Side-chain changes in a minibinder against a bacterial acyl-CoA thioester hydrolase

A loop phenylalanine marked the site on this bacterial acyl-CoA thioester hydrolase, meeting both the first helix and the third strand of a 63-residue minibinder. Beside it lay a target strand and a helical surface of mixed hydrophobic and charged residues. Every structure and binding outcome here was computed, and nothing was measured.

Target sequence: MSDYWHQHNLRVQYKDTDQMGVVHHGNYITWFEVARIEWMRNSGMNYRHMEELGLLLPVLDVNVSYIKSAKFDDCVALFTKVASFSPVRLEFYYEARKITEEEFHKKGEGIKEPFGDLLAKGTTKHMWVNQDFKPARLHKVAPEILQMLEKTARVPH

Starting binder: MSEEARRSYERGVRGAERAARALRSRGVELSEPKIIDTPYGLLVVIYRDLKTGKPLHFTFWLN

The two are predicted to dock like this:
Amino acid sequence: MSDYWHQHNLRVQYKDTDQMGVVHHGNYITWFEVARIEWMRNSGMNYRHMEELGLLLPVLDVNVSYIKSAKFDDCVALFTKVASFSPVRLEFYYEARKITEEEFHKKGEGIKEPFGDLLAKGTTKHMWVNQDFKPARLHKVAPEILQMLEKTARVPH
Amino acid sequence: MSEEARRSYERGVRGAERAARALRSRGVELSEPKIIDTPYGLLVVIYRDLKTGKPLHFTFWLN
Repeated sequence: MSDYWHQHNLRVQYKDTDQMGVVHHGNYITWFEVARIEWMRNSGMNYRHMEELGLLLPVLDVNVSYIKSAKFDDCVALFTKVASFSPVRLEFYYEARKITEEEFHKKGEGIKEPFGDLLAKGTTKHMWVNQDFKPARLHKVAPEILQMLEKTARVPH
Repeated sequence: MSEEARRSYERGVRGAERAARALRSRGVELSEPKIIDTPYGLLVVIYRDLKTGKPLHFTFWLN
């Protein structure tokens, strides 16, 4: 269990900031959406398959703590890991951290712990549902997705 | 946007709307949706539960 954080890098764009060049609070929620989807993509999630099964994964709860401001042109790393999962639930933990230009361009070989200056952290809670917003239990409707989570989520005991 | 991505966009919006309609029929008060088309080929459909203030997001990949 040496590596369970996914890192996604971005550079703060002008459109992410207010007139003073400071990143809007709501922007972190959107960044965490991107980070989660990149985690799922790197885990081998097949969105077309989920769509064919009628599976949805809504966000049912969001918590964000804003620690320090980010500004236009800052290099930001978004770190994502699975906090917990079951056949019906999925929870993610996120950290947004300011990193150096050198760190931004560096190729990573698995990430054991986030690095850089903490800007924000958050959690999202999800439930697998069908198109009628009723629970969809993965062990019944998509056991291959559950197996993928068991293999790739690396949740500490 | 490619034709396949456009169809995926439309299916995503309709899927979220169906789920929201099901919740409304069960008495949940939801806001009008906000749709965010991200630069990463990601579609986010956001509702807010008007009683709790908590968001309800559906996220779809357009490729």

Each variant was made from the current lead, initially the starting binder. Residues belong to the binder unless assigned to the target.

1. With lysine in place of Arg26, the complex was predicted to form less readily. From the first helix, arginine had hydrogen-bonded to the backbone of target Asp132 and Phe133. Lysine may have reproduced those bonds poorly, but the variant could not be placed reliably, so its contacts were unknown.

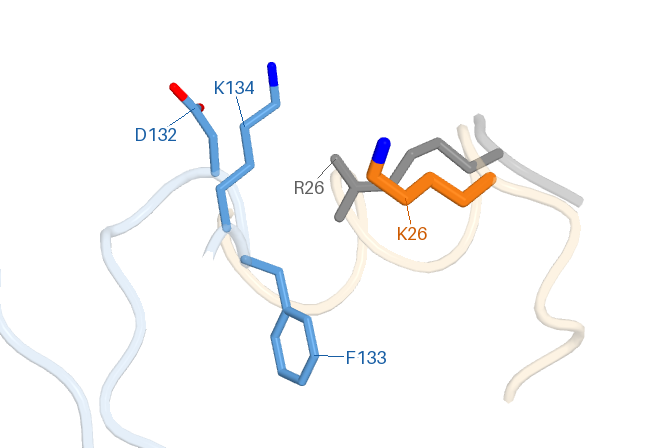
Lysine (orange) in place of Arg26 (gray), overlaid on the earlier pose, with target Asp132, Phe133 and Lys134 in blue. Only one of the repeated predictions is pictured each time, with dashes for its possible hydrogen bonds; a bond that most other predictions lack is treated as absent in the text.

2. Valine in place of Arg18 was predicted to make a poorer binder than the current lead. This helix arginine had rested against target Gln131 and formed a salt bridge with target Asp132. No dependable binding arrangement emerged; a short, nonpolar side chain presumably could not engage the aspartate.

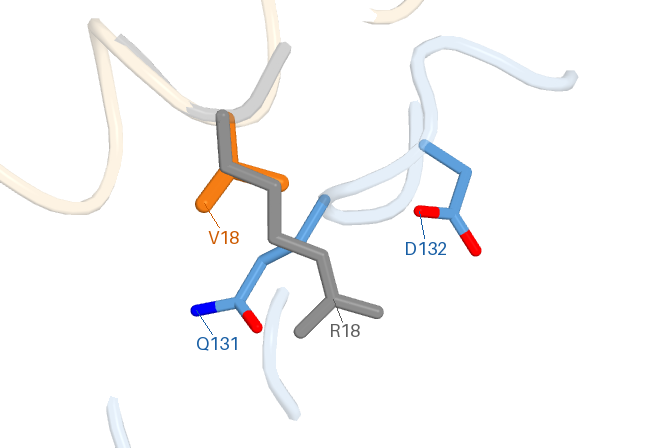
Valine in place of Arg18, overlaid on the earlier pose beside target Gln131 and Asp132.

3. With isoleucine in place of His57, the modelled interface became far stronger. This third-strand position kept its backbone pairing with target Val59 and traded a hydrogen bond to target Glu33 for packing, while Ala19 lost its backbone bond to target Gln131. A beta-branched, hydrophobic residue probably suited the paired strands better. The variant became the current lead.

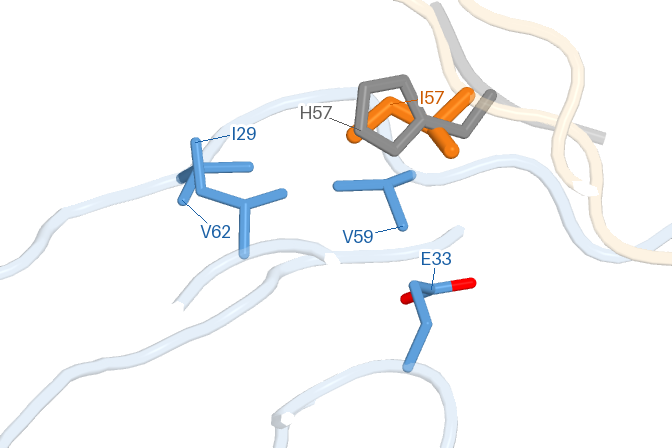
Isoleucine in place of His57, with target Ile29, Glu33, Val59 and Val62.

4. With proline in place of Trp61, predicted affinity rose sharply. Tryptophan, on the third strand, had lain against target Ile37, Arg41 and Tyr47, and proline retained all but the arginine. Its small ring may have fitted better or stiffened the backbone, though the contacts alone did not explain the gain. The change was carried forward.

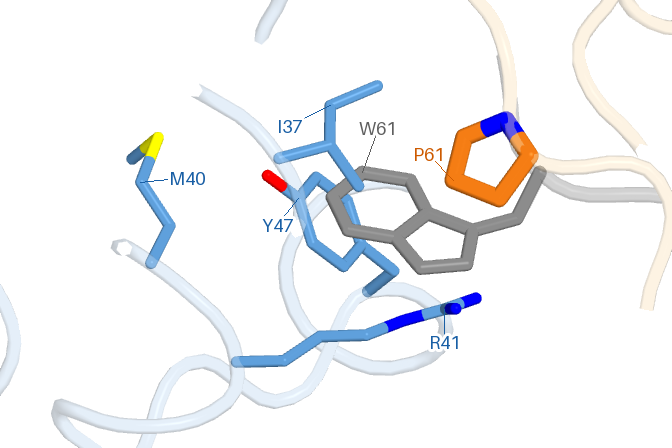
Proline in place of Trp61, with target Ile37, Arg41 and Tyr47.

5. For arginine in place of Ser8 together with isoleucine in place of Gly15, computed binding was higher. Both helix positions had contributed little contact. Arg8 formed a salt bridge with target Glu51, despite the like charge of target Arg48 nearby, and Ile15 settled against target Leu56 and Gln131. Phe60 left target Leu56, and Pro61 left target Ile37. Either change could have supplied the gain, and both entered the current lead.

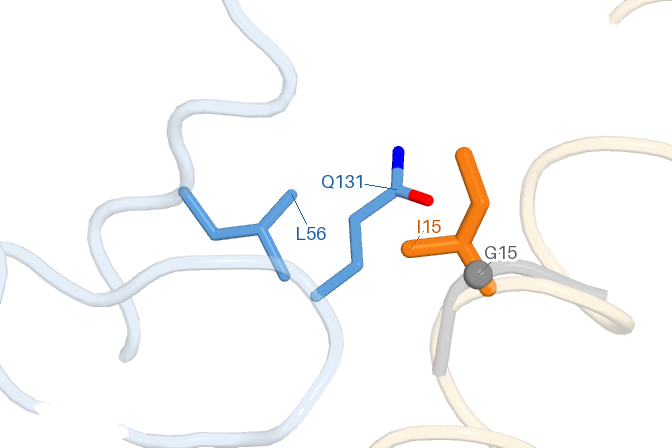
Isoleucine in place of Gly15, with target Leu56 and Gln131.

6. With histidine in place of Leu42, the complex was expected to form about as readily. Both side chains reached from the second strand to target Val34 and Ile37, suggesting that this hydrophobic patch tolerated a more polar partner of similar size. Leucine was retained.

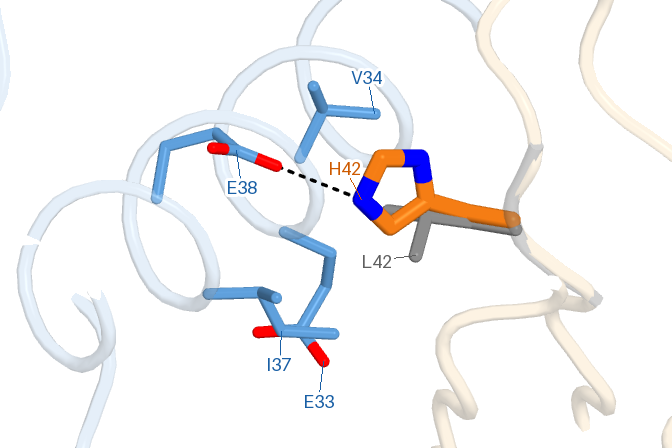
Histidine in place of Leu42, with target Val34 and Ile37.

7. Tyrosine in place of Phe58, with isoleucine in place of Pro61, was predicted to leave binding essentially unchanged. The aromatic ring still met target Leu56, Pro58 and Phe133, and position 61 still met target Tyr47. Neither third-strand change found a new partner, and neither was kept.

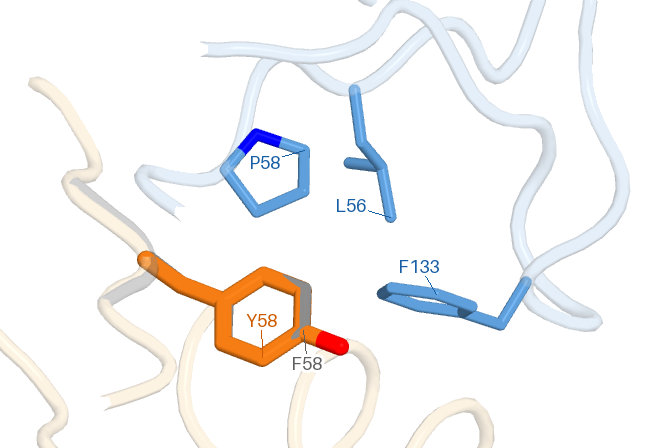
Tyrosine in place of Phe58, with target Leu56, Pro58 and Phe133.

8. With aspartate in place of Pro39, the modelled interface became neither stronger nor weaker. The loop proline had touched target Gln13 and Lys15. Aspartate added a salt bridge to that lysine, but both it and Tyr40 lost the glutamine, perhaps cancelling the benefit. Proline stayed.

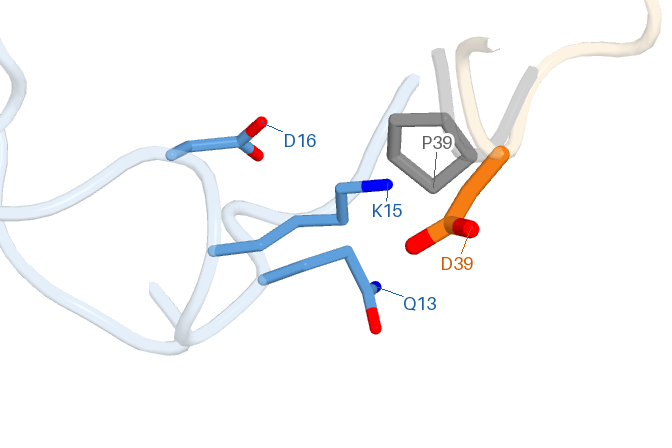
Aspartate in place of Pro39, with target Gln13, Lys15 and Asp16.

9. With histidine in place of Tyr40, predicted affinity stayed about where it was. The loop tyrosine had nestled among target Leu10, Gln13, Asp16, Trp31 and Val34, hydrogen-bonding to the aspartate and the backbone of target Arg11. Histidine kept only target Leu10 and Asp16, including the aspartate hydrogen bond. New contacts of Leu42 with target Glu33 and Pro61 with target Ile37 may have compensated. The current lead stood.

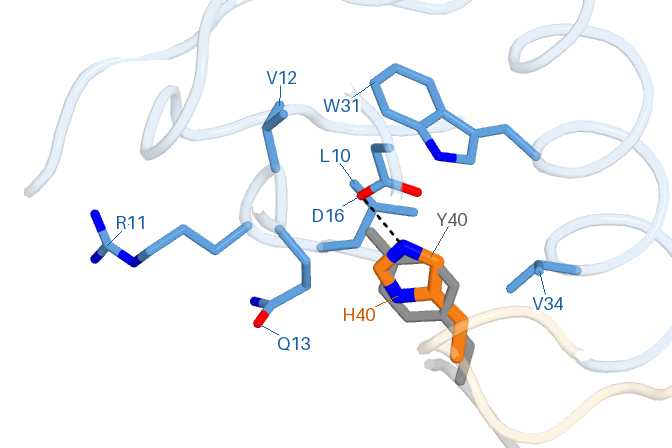
Histidine in place of Tyr40, with target Leu10, Asp16, Trp31 and Val34.

10. For tyrosine in place of Ile15 together with phenylalanine in place of Tyr40, computed binding was lower. Position 15 kept its partners and Phe60 regained target Leu56, but Phe40 held only target Val34, and Pro39 lost target Gln13. Removing the hydroxyl at position 40 plausibly loosened the loop, although neither change was tested alone. Both were dropped.

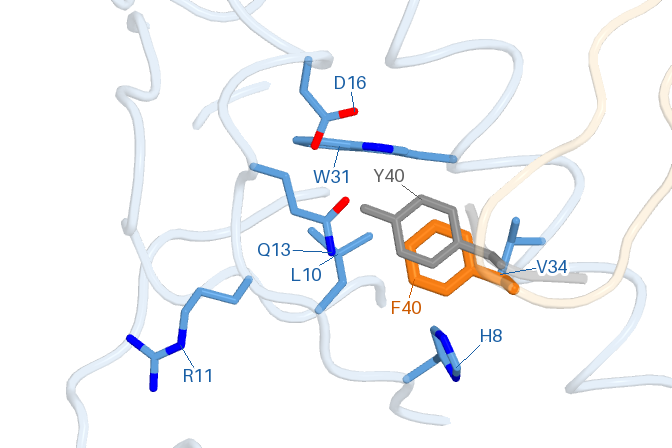
Phenylalanine in place of Tyr40, with target Arg11, Gln13, Asp16 and Val34.

11. With tyrosine in place of Arg18, the complex was predicted to form about as readily. Tyrosine lay against target Gln131 and Asp132, giving up the hydrogen bond to the former and replacing the salt bridge to the latter with a hydrogen bond. Arg26 came near the like-charged target Lys134. Reach and hydrogen bonding seemed sufficient without charge, but arginine stayed.

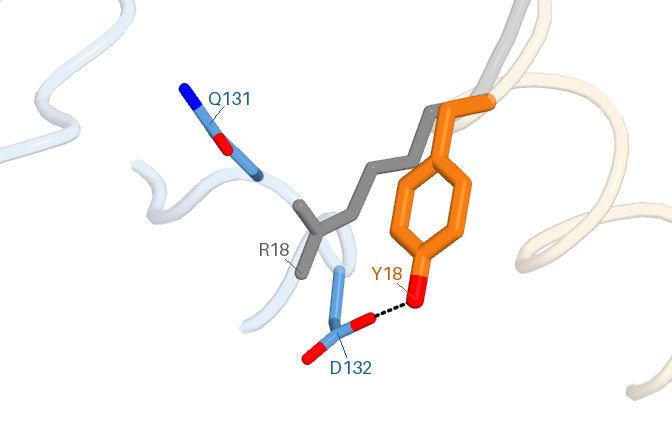
Tyrosine in place of Arg18, with target Gln131 and Asp132.

12. Arginine in place of Ala19 was predicted to make a far poorer binder. This helix position still touched target Phe133, but Ile15 and Arg18 lost their packing against target Gln131, and Arg11 lost its salt bridge to target Glu51. Accommodating a long, charged side chain probably displaced the helix.

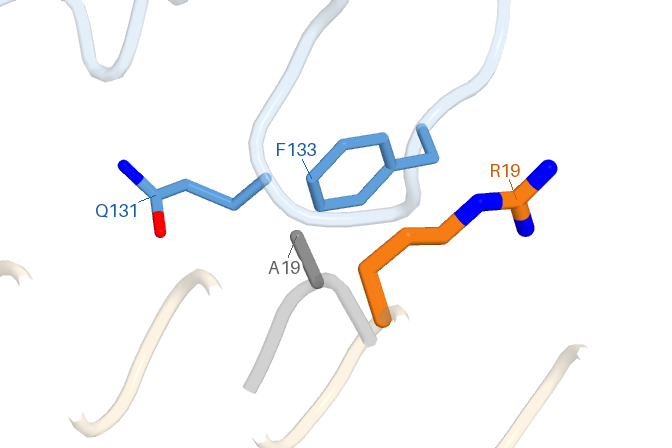
Arginine in place of Ala19, with target Gln131 and Phe133.

13. With histidine in place of Ala22, the modelled interface was about as strong as before. Histidine preserved the helix contact with target Asp132 and added a hydrogen bond to it, which may only have replaced bonds to water. The change was not kept.

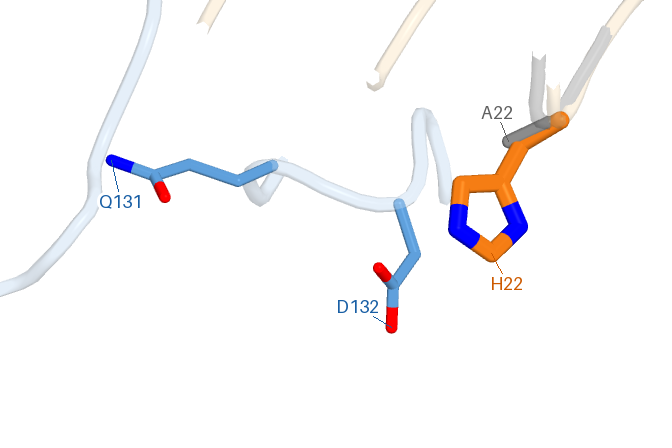
Histidine in place of Ala22, with target Gln131 and Asp132.

14. With serine in place of Leu23, predicted affinity held roughly level. The small polar residue still reached target Phe133 from the helix, while Arg26 approached target Lys134. Leucine's bulk appeared dispensable, though it remained in the current lead.

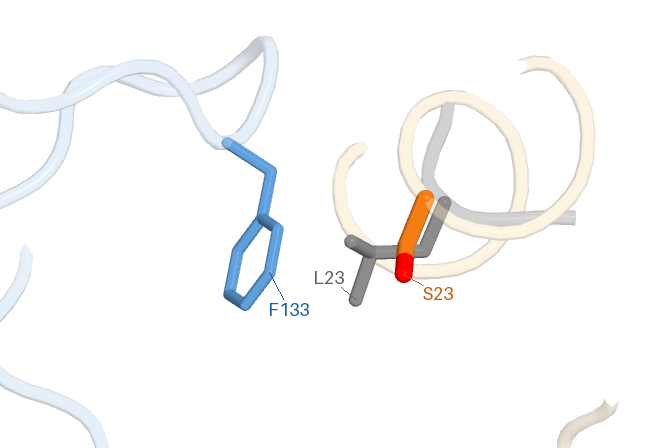
Serine in place of Leu23, with target Phe133.

15. For tyrosine in place of the binder's Leu56, computed binding was steady. This third-strand position kept target Phe133 and added target Leu60. However, Pro55 lost target Val62 and Arg26 neared the positive target Lys134, possibly making an even trade. Leucine stayed.

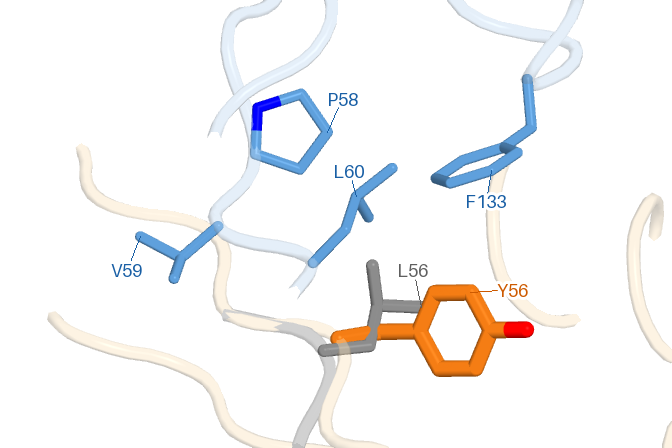
Tyrosine in place of binder Leu56, with target Pro58, Leu60 and Phe133.

16. With glutamine in place of Pro39, the complex was expected to form about as readily. Glutamine maintained contact with target Gln13 and Lys15 and hydrogen-bonded to target Asp16, while Tyr40 stopped packing against target Gln13 and Asp16. The loop neighbours may have competed for the same surface. Proline was retained.

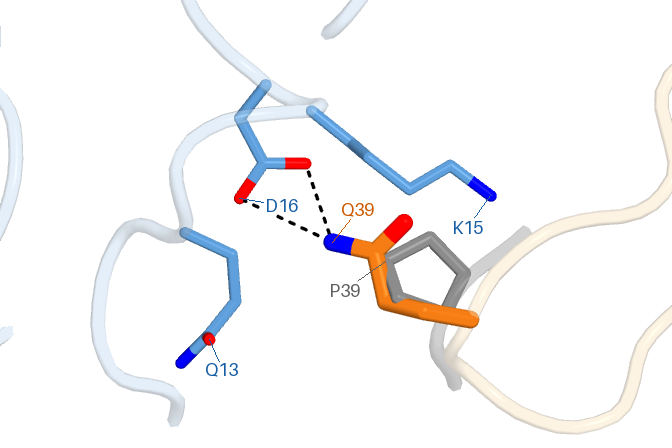
Glutamine in place of Pro39, with target Gln13, Lys15 and Asp16.

17. Tyrosine in place of Arg11 was predicted to give a comparable binder. Packing against target Glu51 replaced the salt bridge from this helix position, perhaps at little cost because Arg8 also paired with that glutamate. The current lead stood.

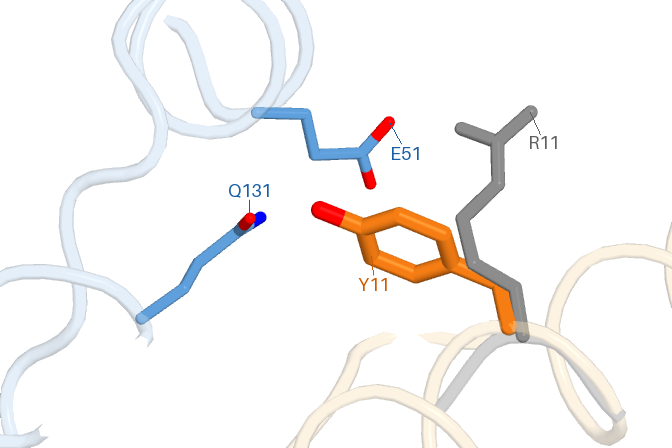
Tyrosine in place of Arg11, with target Glu51 and Gln131.

18. With isoleucine in place of Ala19 and glutamate in place of Arg26, the modelled interface became neither stronger nor weaker. Ile19 touched target Gln131 as well as target Phe133, and Arg18 bonded to that glutamine's backbone. Glu26 found no lasting partner, and Arg11, Ala22 and Phe58 lost target Glu51, Asp132 and Leu56, respectively. Added packing may have offset these losses, but the changes were not separated, and neither was kept.

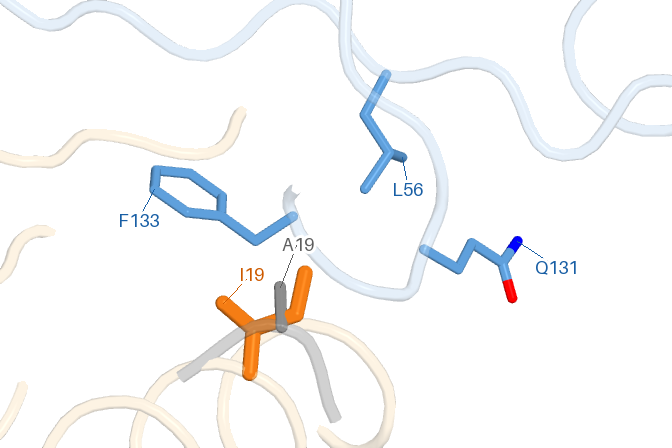
Isoleucine in place of Ala19, with target Leu56, Gln131 and Phe133.

19. With phenylalanine in place of Leu23, predicted affinity scarcely moved. The larger ring only grazed target Phe133, which Ile15 and Arg18 now contacted. Ile15 left target Gln131, Arg18 moved its hydrogen bond to that residue's backbone, and Arg11 lost its salt bridge. The helix seemed to resettle without net benefit, and leucine stayed.

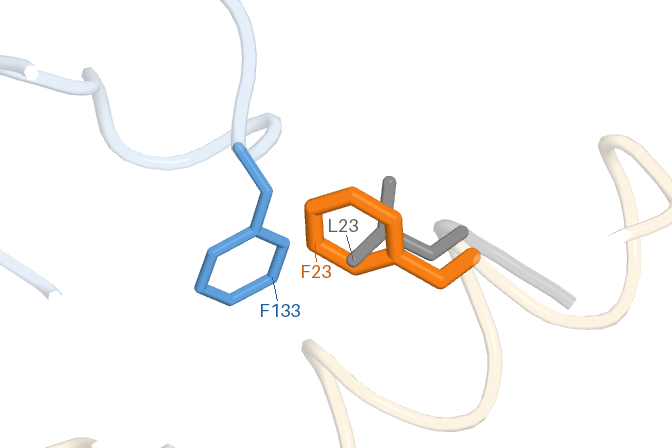
Phenylalanine in place of Leu23, with target Phe133.

The best design overall was variant 5, carrying Arg8, Ile15, Ile57 and Pro61. It was predicted to bind far better than the start, and its interface was modelled with confidence.

Final binder: MSEEARRRYERGVRIAERAARALRSRGVELSEPKIIDTPYGLLVVIYRDLKTGKPLIFTFPLN

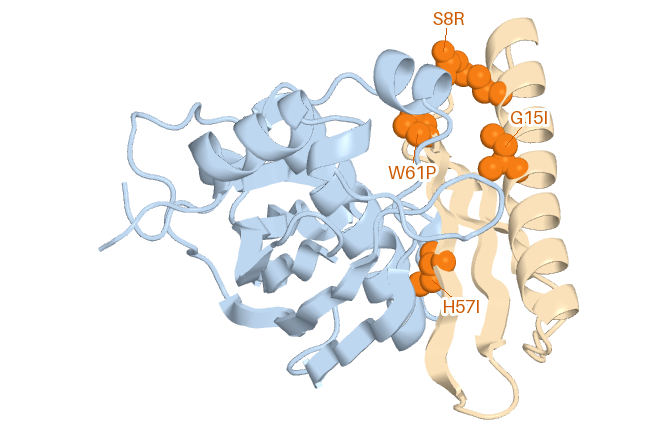
The final complex, with the target pale blue, the binder pale orange and side chains differing from the start as orange spheres.

The predictions most clearly favored a third strand with hydrophobic, beta-branched Ile57 paired to target Val59, and a residue smaller than tryptophan at 61 against target Tyr47. Position 58, aromatic throughout, covered target Leu56, Pro58 and Phe133. On the helix, they favored Arg8 and Ile15 as a pair, a long hydrogen-bonding residue at 18 toward target Asp132, and a nonpolar residue at 19 against target Phe133. In the loop, they appeared to prefer a ring at 40 able to hydrogen-bond to target Asp16.

The predictions disfavored arginine at 19 most strongly, along with Tyr15 and Phe40 combined and, in the starting binder, valine at 18 or lysine at 26. Positions 11, 22, 23, 39, 42 and 56 tolerated the changes tried, but extra contacts there brought no predicted gain.